User: What are the two sequences?

Advisor: The target, a DUF4286 family protein from Mesonia, or possibly one domain of it: MFIFNITVNIQEDIQEAWVDWVKHTYMPRMLSLDTFSKAVMTRVLVEEEMGGYTYSIQYTVPNKTKLESFRAKNKNPLGETPMLFKDKFVYFTTELHIIDEQ

The starting binder, a nanobody: EVQLLESGGGLVQPGGSLRLSCAASGRPLSDFFMAWFRQAPGKERELVSEITTGGKTGYADSVKGRFTISRDNSKNTLYLQMNSLKPEDTAVYYCNAERGSKSGYSEYWGQGTLVTVSS

The two are predicted to dock like this:
């Protein structure tokens, strides 16, 4: 089991709309691709050192083959965001292998 | 099952105005992230304007200040008010709606309405 993680920093003035869009549009759309079995959105608790708000969106992937196939097709997973968010966020991705879950 | 039906397109002179409507059936529009797209002959479909489930709006730079997206939940209708129209705005305009839930993700498109801006 693997996790495809997206860490996003979003500007304050659009943060509520972005969270709403992720919850009601982006995460459901990603789950509809049949690549991912679960999606979890969390807010990263950080001090004000970077400005804005930081979120993690974690998608569970059943195997490495599906993860690699998704990456090959989706080099910019947030590249097709609504234009009301244009130039208002930065992101990076990480891939995690689930070693244990209790 | 959701159906979207656009109307209000037509021929208009440069500098003129049109109001496009997108009537929805099957579900309240407030459940959807909605957008207007357009496609000019020989070009790719492009996003024009959008409205979130919470009512926040966004616009392409090329239409900002001239176009206004709005929604009337009582009539279950999405609107695009287009002012100061230019020949470059000539395209087929499409209404789009997206909705996610526990049971899945859905996307709907209307059939489009033609806007021609020409003298």
């Amino acid at each position: 089991m693997f996790i495809f993680n997206i860490t996003v920093n979003i500007q304050e003035d659009i943060q509520e709309a972005w969270v709403d869009w992720v919850k009601h549009t982006y995460m459901p759309r990603m789950l509809s691709l049949d690549t991912f079995s679960k999606a979890v959105m969390t807010r990263v608790l950080v001090e004000e050192e970077m400005g804005g708000y930081t979120y993690s969106i974690q998608y569970t992937v059943p195997n490495k083959t599906k993860l690699e196939s998704f990456r090959a097709k989706n080099k910019n997973p947030l590249g097709e965001t609504p234009m009301l968010f244009k130039d208002k966020f930065v992101y990076f991705t990480t891939e995690l292998h689930i070693i244990d879950e209790q | 099952e959701v159906q979207l039906l656009e109307s209000g397109g037509g021929l208009v002179q440069p500098g003129g105005s049109l109001r496009l409507s997108c009537a929805a059936s099957g579900r309240p529009l407030s459940d959807f992230f909605m957008a207007w797209f357009r496609q000019a002959p020989g070009k790719e479909r492009e996003l024009v304007s959008e409205i979130t489930t919470g009512g926040k709006t966004g616009y392409a730079d090329s239409v900002k200040g001239r176009f206004t997206i709005s929604r009337d939940n009582s009539k279950n209708t999405l609107y695009l008010q287009m002012n100061s129209l230019k020949p470059e705005d000539t395209a087929v305009y499409y209404c789009n709606a997206e909705r996610g839930s526990k049971s899945g993700y859905s996307e709907y498109w209307g059939q489009g309405t033609l806007v021609t801006v020409s003298s």

User: Where is the site?

Advisor: It covers helical target residues from Glu16 to Ser32 and from Glu80 to Leu84, plus loop residues Asp13, Ile14, Phe85 and Lys86. Numbering is sequential along each chain, not an antibody scheme. All structures and binding effects here are computed, and none is measured. Each round edits the reference, the best binder so far.

User: What does p.Glu50Gly/p.Thr52Lys do?

Advisor: It is predicted to impair binding severely. In the binder's CDR2, Glu50 lies against target Pro82, Met83 and Leu84, hydrogen-bonding to the backbone of the latter two, while Thr52 grazes target Asp20 and Leu84. The variant has no reliable pose. Glycine may loosen the strand, or lysine may crowd the interface.

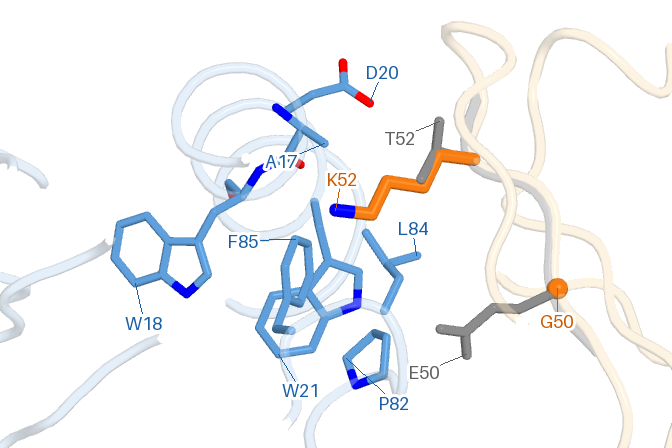
The p.Glu50Gly/p.Thr52Lys variant on the reference pose near target Asp20, Pro82 and Leu84, with old side chains gray, new ones orange and target residues blue. Dashes in these pictures mark polar contacts in a single prediction; the text counts only contacts that most of the models share.

User: And p.Thr57Ile/p.Glu98Arg/p.Tyr105Phe?

Advisor: The predicted effect is strongly negative, with no dependable placement. CDR2's Thr57 only brushes target Leu84. In CDR3, Glu98 forms a salt bridge with target Arg29, and Tyr105 rests on target Pro28, Arg29 and Ser32. Arginine facing arginine could repel, though no edit is isolated.

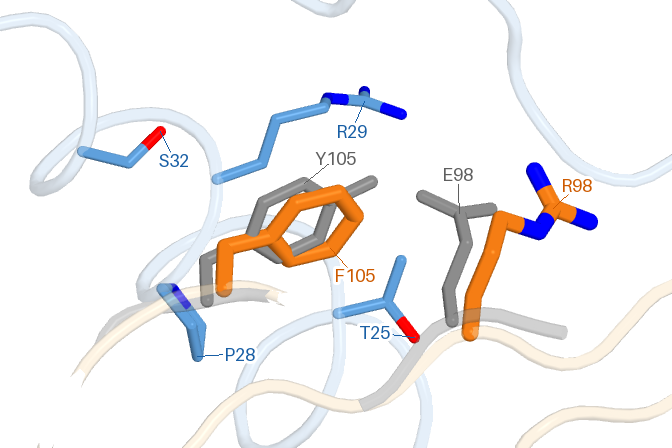
Edits p.Glu98Arg/p.Tyr105Phe beside target Thr25, Pro28, Arg29 and Ser32.

User: How about p.Thr53Ala/p.Gly58Tyr/p.Gly100Arg?

Advisor: This is a far poorer predicted binder, and its pose is uncertain. Alanine cannot make Thr53's hydrogen bond to target Asp20. Gly58 skims target Met83 and Leu84, and Gly100 bonds backbone to backbone with target His24, so bulky replacements may not fit either spot.

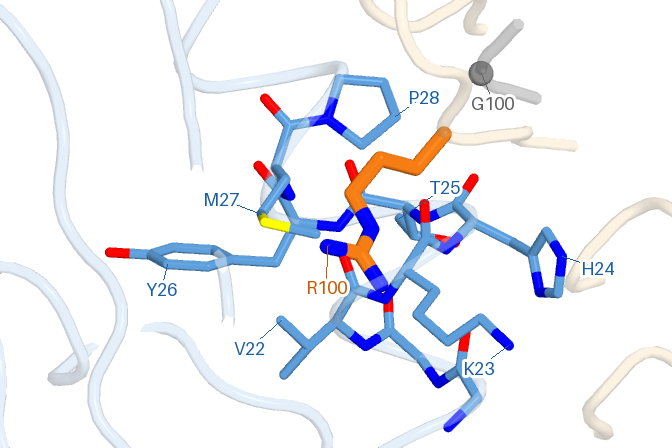
Edit p.Gly100Arg on the reference pose, near target His24 and Thr25.

User: What happens with p.Glu50Ala/p.Gly54Leu/p.Lys56Phe?

Advisor: It is predicted to improve binding and becomes the reference. Ala50 gives up glutamate's hydrogen bonds and just brushes target Leu84. Leu54 packs against target Asp20, which glycine hardly reached, and Phe56 replaces lysine against target Ala17.

The pose shifts: binder Phe33 moves from target Pro82 to Thr81, and framework Leu47 from target Met83 to Glu80 and Thr81. Burying more nonpolar surface and less charge plausibly helps, but the edits share the credit.

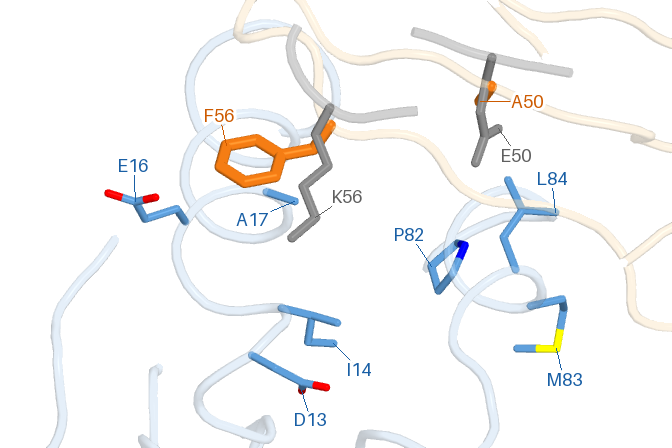
Edits p.Glu50Ala/p.Lys56Phe with target Ala17, Pro82, Met83 and Leu84.

User: What of p.Leu54Tyr/p.Tyr59Leu/p.Tyr105Met?

Advisor: It is predicted to be very harmful, leaving no convincing pose. Tyrosine may be too large for Leu54's place on target Asp20, and methionine lacks the flat ring that Tyr105 lays over target Pro28 and Arg29. CDR2's Tyr59 has only a marginal contact with target Leu84.

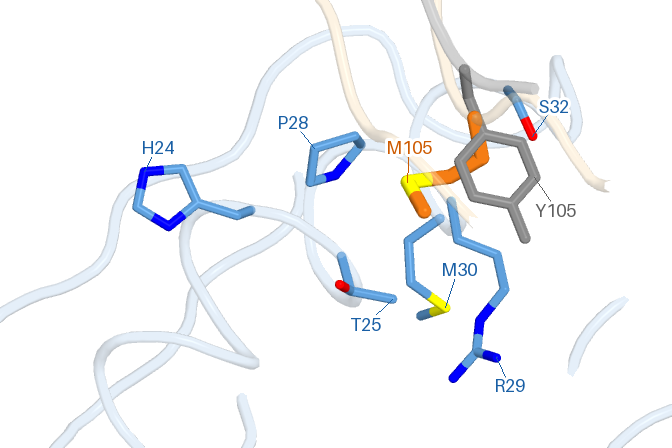
Edit p.Tyr105Met on the reference pose, near target Pro28, Arg29 and Ser32.

User: And p.Phe33Ile/p.Thr53Phe/p.Glu98Gln?

Advisor: Predicted binding is greatly impaired, and the binder has no clear placement. CDR1 loses the Phe33 ring that meets target Trp21 and Thr81. Phe53 cannot hydrogen-bond to target Asp20, and Gln98 lacks the charge that pairs with target Arg29. Their separate effects are unknown.

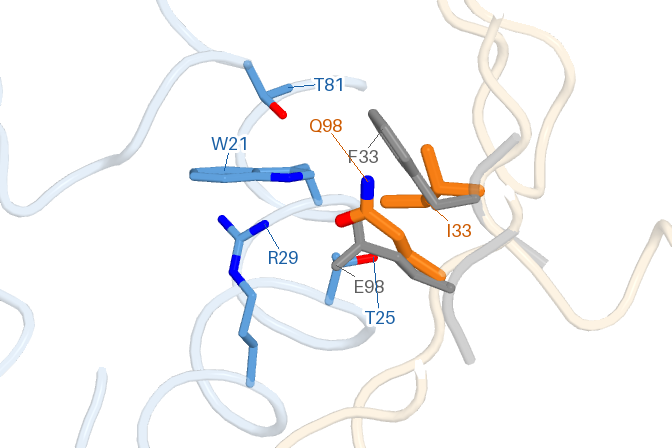
Edits p.Phe33Ile/p.Glu98Gln on the reference pose, near target Trp21, Arg29 and Thr81.

User: What about p.Thr57Ser/p.Glu98Gln?

Advisor: This is a better predicted binder, so both edits carry forward. Gln98 trades the salt bridge for a hydrogen bond to target Arg29, showing that the charge is dispensable here and is unlikely to explain the previous round alone. Ser57 grazes target Met83 and Leu84, where threonine grazed Phe85.

The pose shifts again, bringing binder Phe33 onto target Glu80 and Leu84, and binder Leu47 back to target Met83. The smaller serine may allow this seating, though either edit could be responsible.

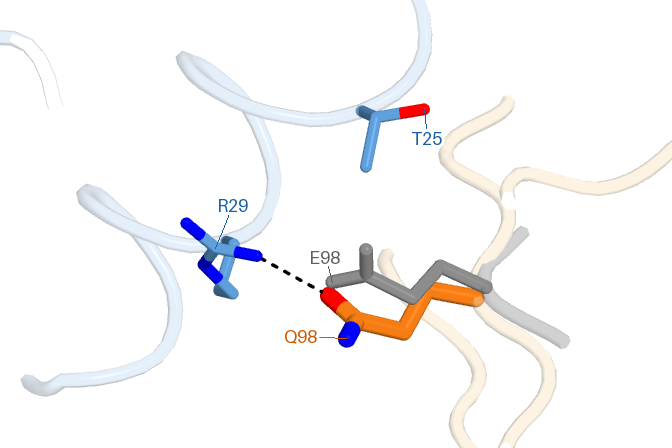
Edit p.Glu98Gln with target Thr25 and Arg29.

User: How does p.Ser57Leu/p.Tyr105His fare?

Advisor: Its predicted effect is heavily negative, and no trustworthy pose emerges. Leucine may need more room than Ser57 has beside target Met83 and Leu84. Histidine offers a smaller, more polar ring to target Pro28, Arg29 and Ser32.

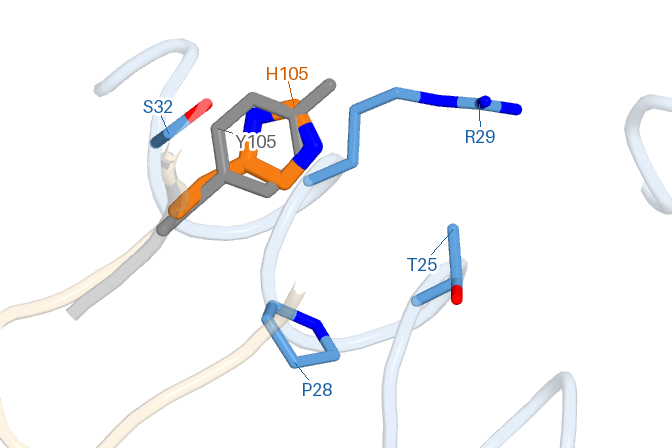
Edit p.Tyr105His on the reference pose, near target Pro28, Arg29 and Ser32.

User: And p.Phe56Gly/p.Ser57Tyr/p.Gly100Glu?

Advisor: These are predicted to impair binding sharply, with the pose left in doubt. Phe56 now covers target Ile14, Ala17 and Phe85, a hydrophobic patch that glycine cannot fill. Tyr57 adds bulk near target Leu84, and Glu100 may disturb the backbone bond to target His24.

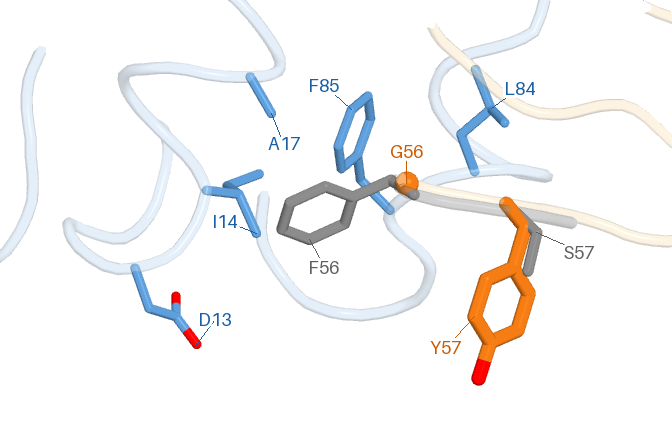
Edits p.Phe56Gly/p.Ser57Tyr on the reference pose, near target Ile14, Ala17, Leu84 and Phe85.

User: What does p.Phe33Tyr/p.Gly58Ser/p.Tyr105Glu give?

Advisor: A much poorer predicted binder, without a settled pose. Phe33 sits among target Trp21, Thr25, Glu80 and Leu84, where a hydroxyl may be hard to accommodate. Ser58 adds a side chain near target Met83, and Glu105 removes the ring over target Pro28 and Arg29.

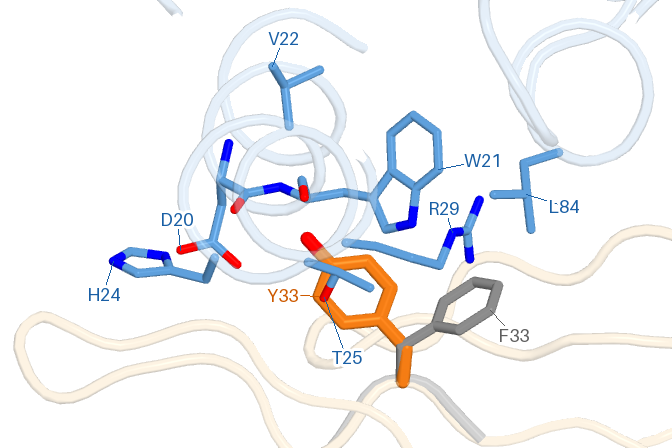
Edit p.Phe33Tyr on the reference pose, near target Trp21, Thr25 and Leu84.

User: What about p.Leu54Gly/p.Ser103Arg?

Advisor: The pair is predicted to be very harmful. Leu54 lies across target Glu16, Ala17 and Asp20, whereas Gly54 offers only a backbone hydrogen bond to Asp20. Binder Thr52 also loses target Trp21 and Leu84, and a new salt bridge from binder Asp61 to target Lys86 does not compensate. CDR3 position 103 makes no steady contact before or after, so losing leucine is the likelier cause.

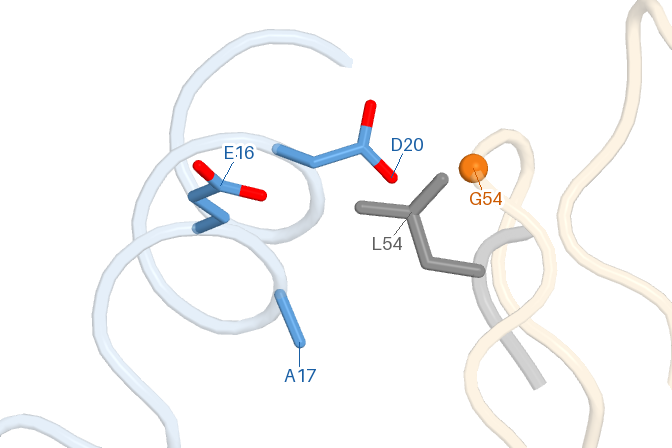
Edit p.Leu54Gly with target Glu16, Ala17 and Asp20.

User: And p.Phe33Tyr/p.Gly58Tyr/p.Tyr105Phe?

Advisor: The predicted effect is strongly negative, and the placement is unreliable. Phe105 retains a ring for target Pro28 and Arg29, so suspicion falls more on the hydroxyl near target Trp21 or the bulk near target Met83 and Leu84.

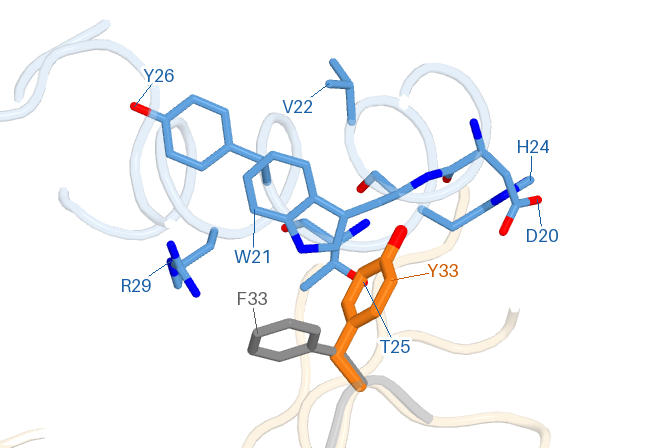
Edit p.Phe33Tyr on the reference pose, near target Trp21, His24 and Thr25.

User: What does p.Gly58Arg do alone?

Advisor: It is predicted to impair binding drastically. This single edit is enough to lose a credible pose. Glycine's light touch on target Met83 and Leu84 probably reflects a lack of room, which fits the variants carrying tyrosine or serine here too.

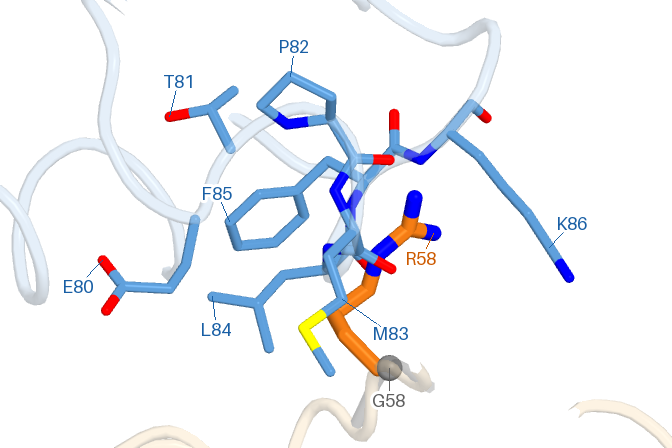
Edit p.Gly58Arg on the reference pose, near target Met83, Leu84 and Lys86.

User: And p.Thr53Asn/p.Gly58Arg/p.Gly100Ser?

Advisor: Again a far poorer predicted binder, with no firm pose. Arg58 does that by itself, so this says little about whether Asn53 can bond to target Asp20 or Ser100 to target His24.

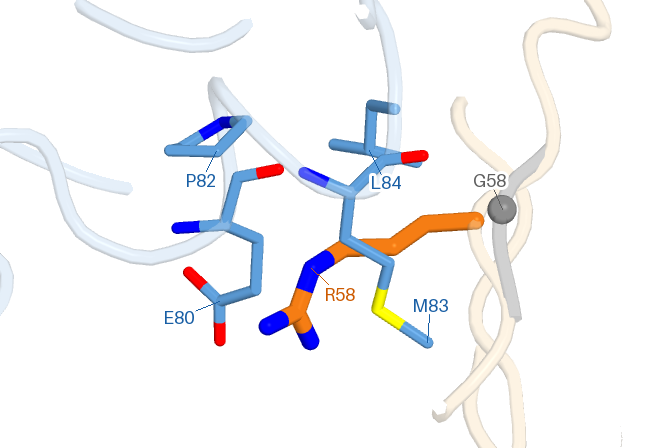
Edit p.Gly58Arg on the reference pose, near target Pro82, Met83 and Leu84.

User: How about p.Ser57Pro/p.Tyr105Phe?

Advisor: It is predicted to be harmful, though less drastically. Phe105 keeps tyrosine's contacts with target Pro28, Arg29 and Ser32. Pro57 brushes target Leu84 but no longer Met83, and binder Leu54 loses target Ala17. Proline may distort CDR2, although the missing hydroxyl at 105 could also matter.

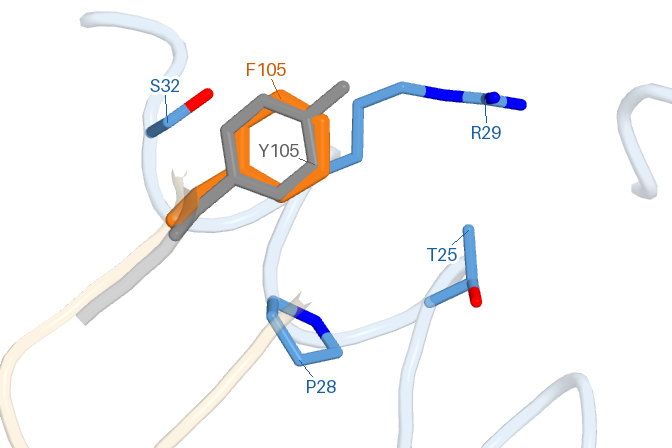
Edit p.Tyr105Phe with target Pro28, Arg29 and Ser32.

User: What happens with p.Phe33Leu?

Advisor: The predicted effect is negative. Leucine keeps target Trp21 and Thr25 but no longer reaches Glu80 or Leu84, and binder Thr52 loses target Trp21. The phenylalanine ring seems to span the two helical parts of the site in a way leucine cannot.

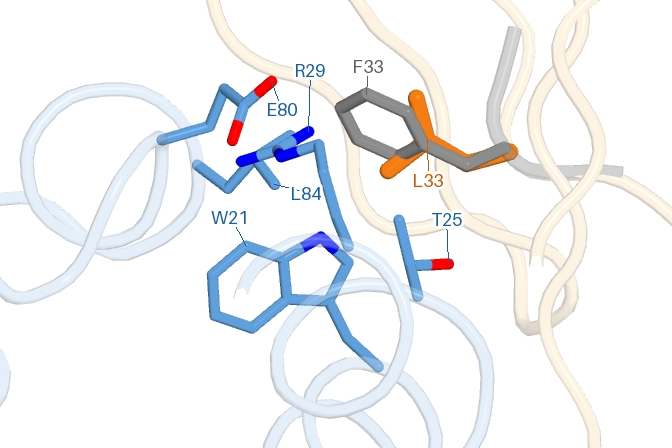
Edit p.Phe33Leu with target Trp21, Thr25, Glu80 and Leu84.

User: And p.Arg99Ile?

Advisor: It is predicted to be helpful and becomes the reference. At this CDR3 position, both arginine and isoleucine only graze target His24, but neighboring Gln98 gains packing on target Thr25. A branched side chain may steady the loop, though the contacts explain little of the gain.

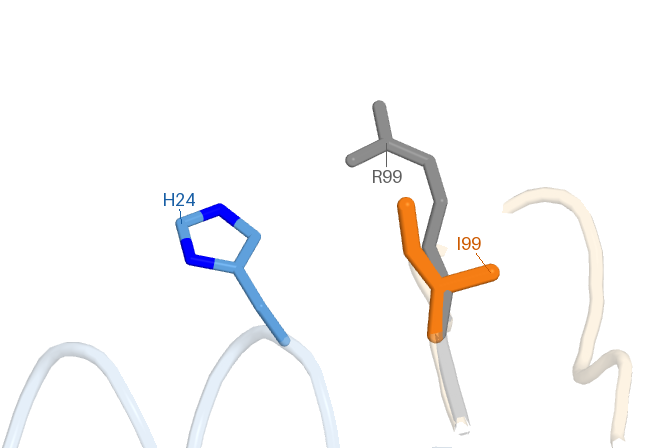
Edit p.Arg99Ile beside target His24.

User: Which design comes out best?

Advisor: The one carrying p.Glu50Ala/p.Gly54Leu/p.Lys56Phe/p.Thr57Ser/p.Glu98Gln/p.Arg99Ile. It is a far better predicted binder than the start, with moderate confidence in its modelled interface.

Its sequence: EVQLLESGGGLVQPGGSLRLSCAASGRPLSDFFMAWFRQAPGKERELVSAITTLGFSGYADSVKGRFTISRDNSKNTLYLQMNSLKPEDTAVYYCNAQIGSKSGYSEYWGQGTLVTVSS

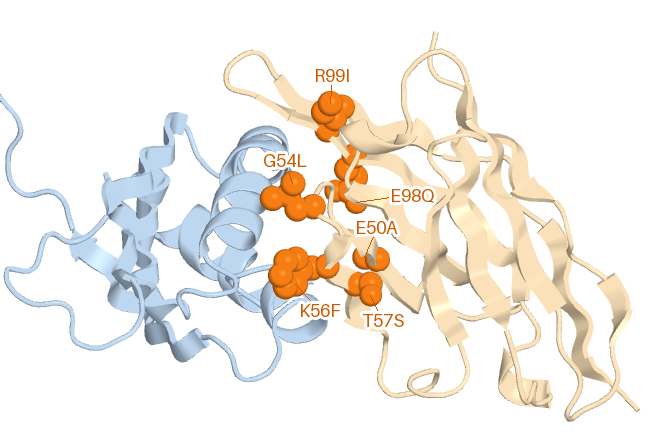
The whole final complex, with the target pale blue, the binder pale orange and the side chains that differ from the start as orange spheres.

User: What does this target want from a binder?

Advisor: The predictions favor nonpolar packing with a few neutral hydrogen-bonding groups. Binder Phe33 bridges target Trp21 and Leu84, Leu54 covers target Glu16, Ala17 and Asp20, and Phe56 covers target Ile14, Ala17 and Phe85. Tyr105 supplies a ring over target Pro28 and Arg29, while framework Leu47 rests on target Met83. Hydrogen bonds join binder Thr53 to target Asp20, Gln98 to target Arg29, and the Gly100 backbone to target His24.

They also favor isoleucine over arginine at binder position 99, and small residues facing target Met83 and Leu84: Ala50, Ser57 and especially Gly58. The clearest things to avoid are arginine at 58 and shrinking Phe33 to leucine. Stripping Leu54 or Phe56, adding bulk at 57 or 100, and removing the ring at 105 also look unfavorable, but that evidence comes only from combined edits.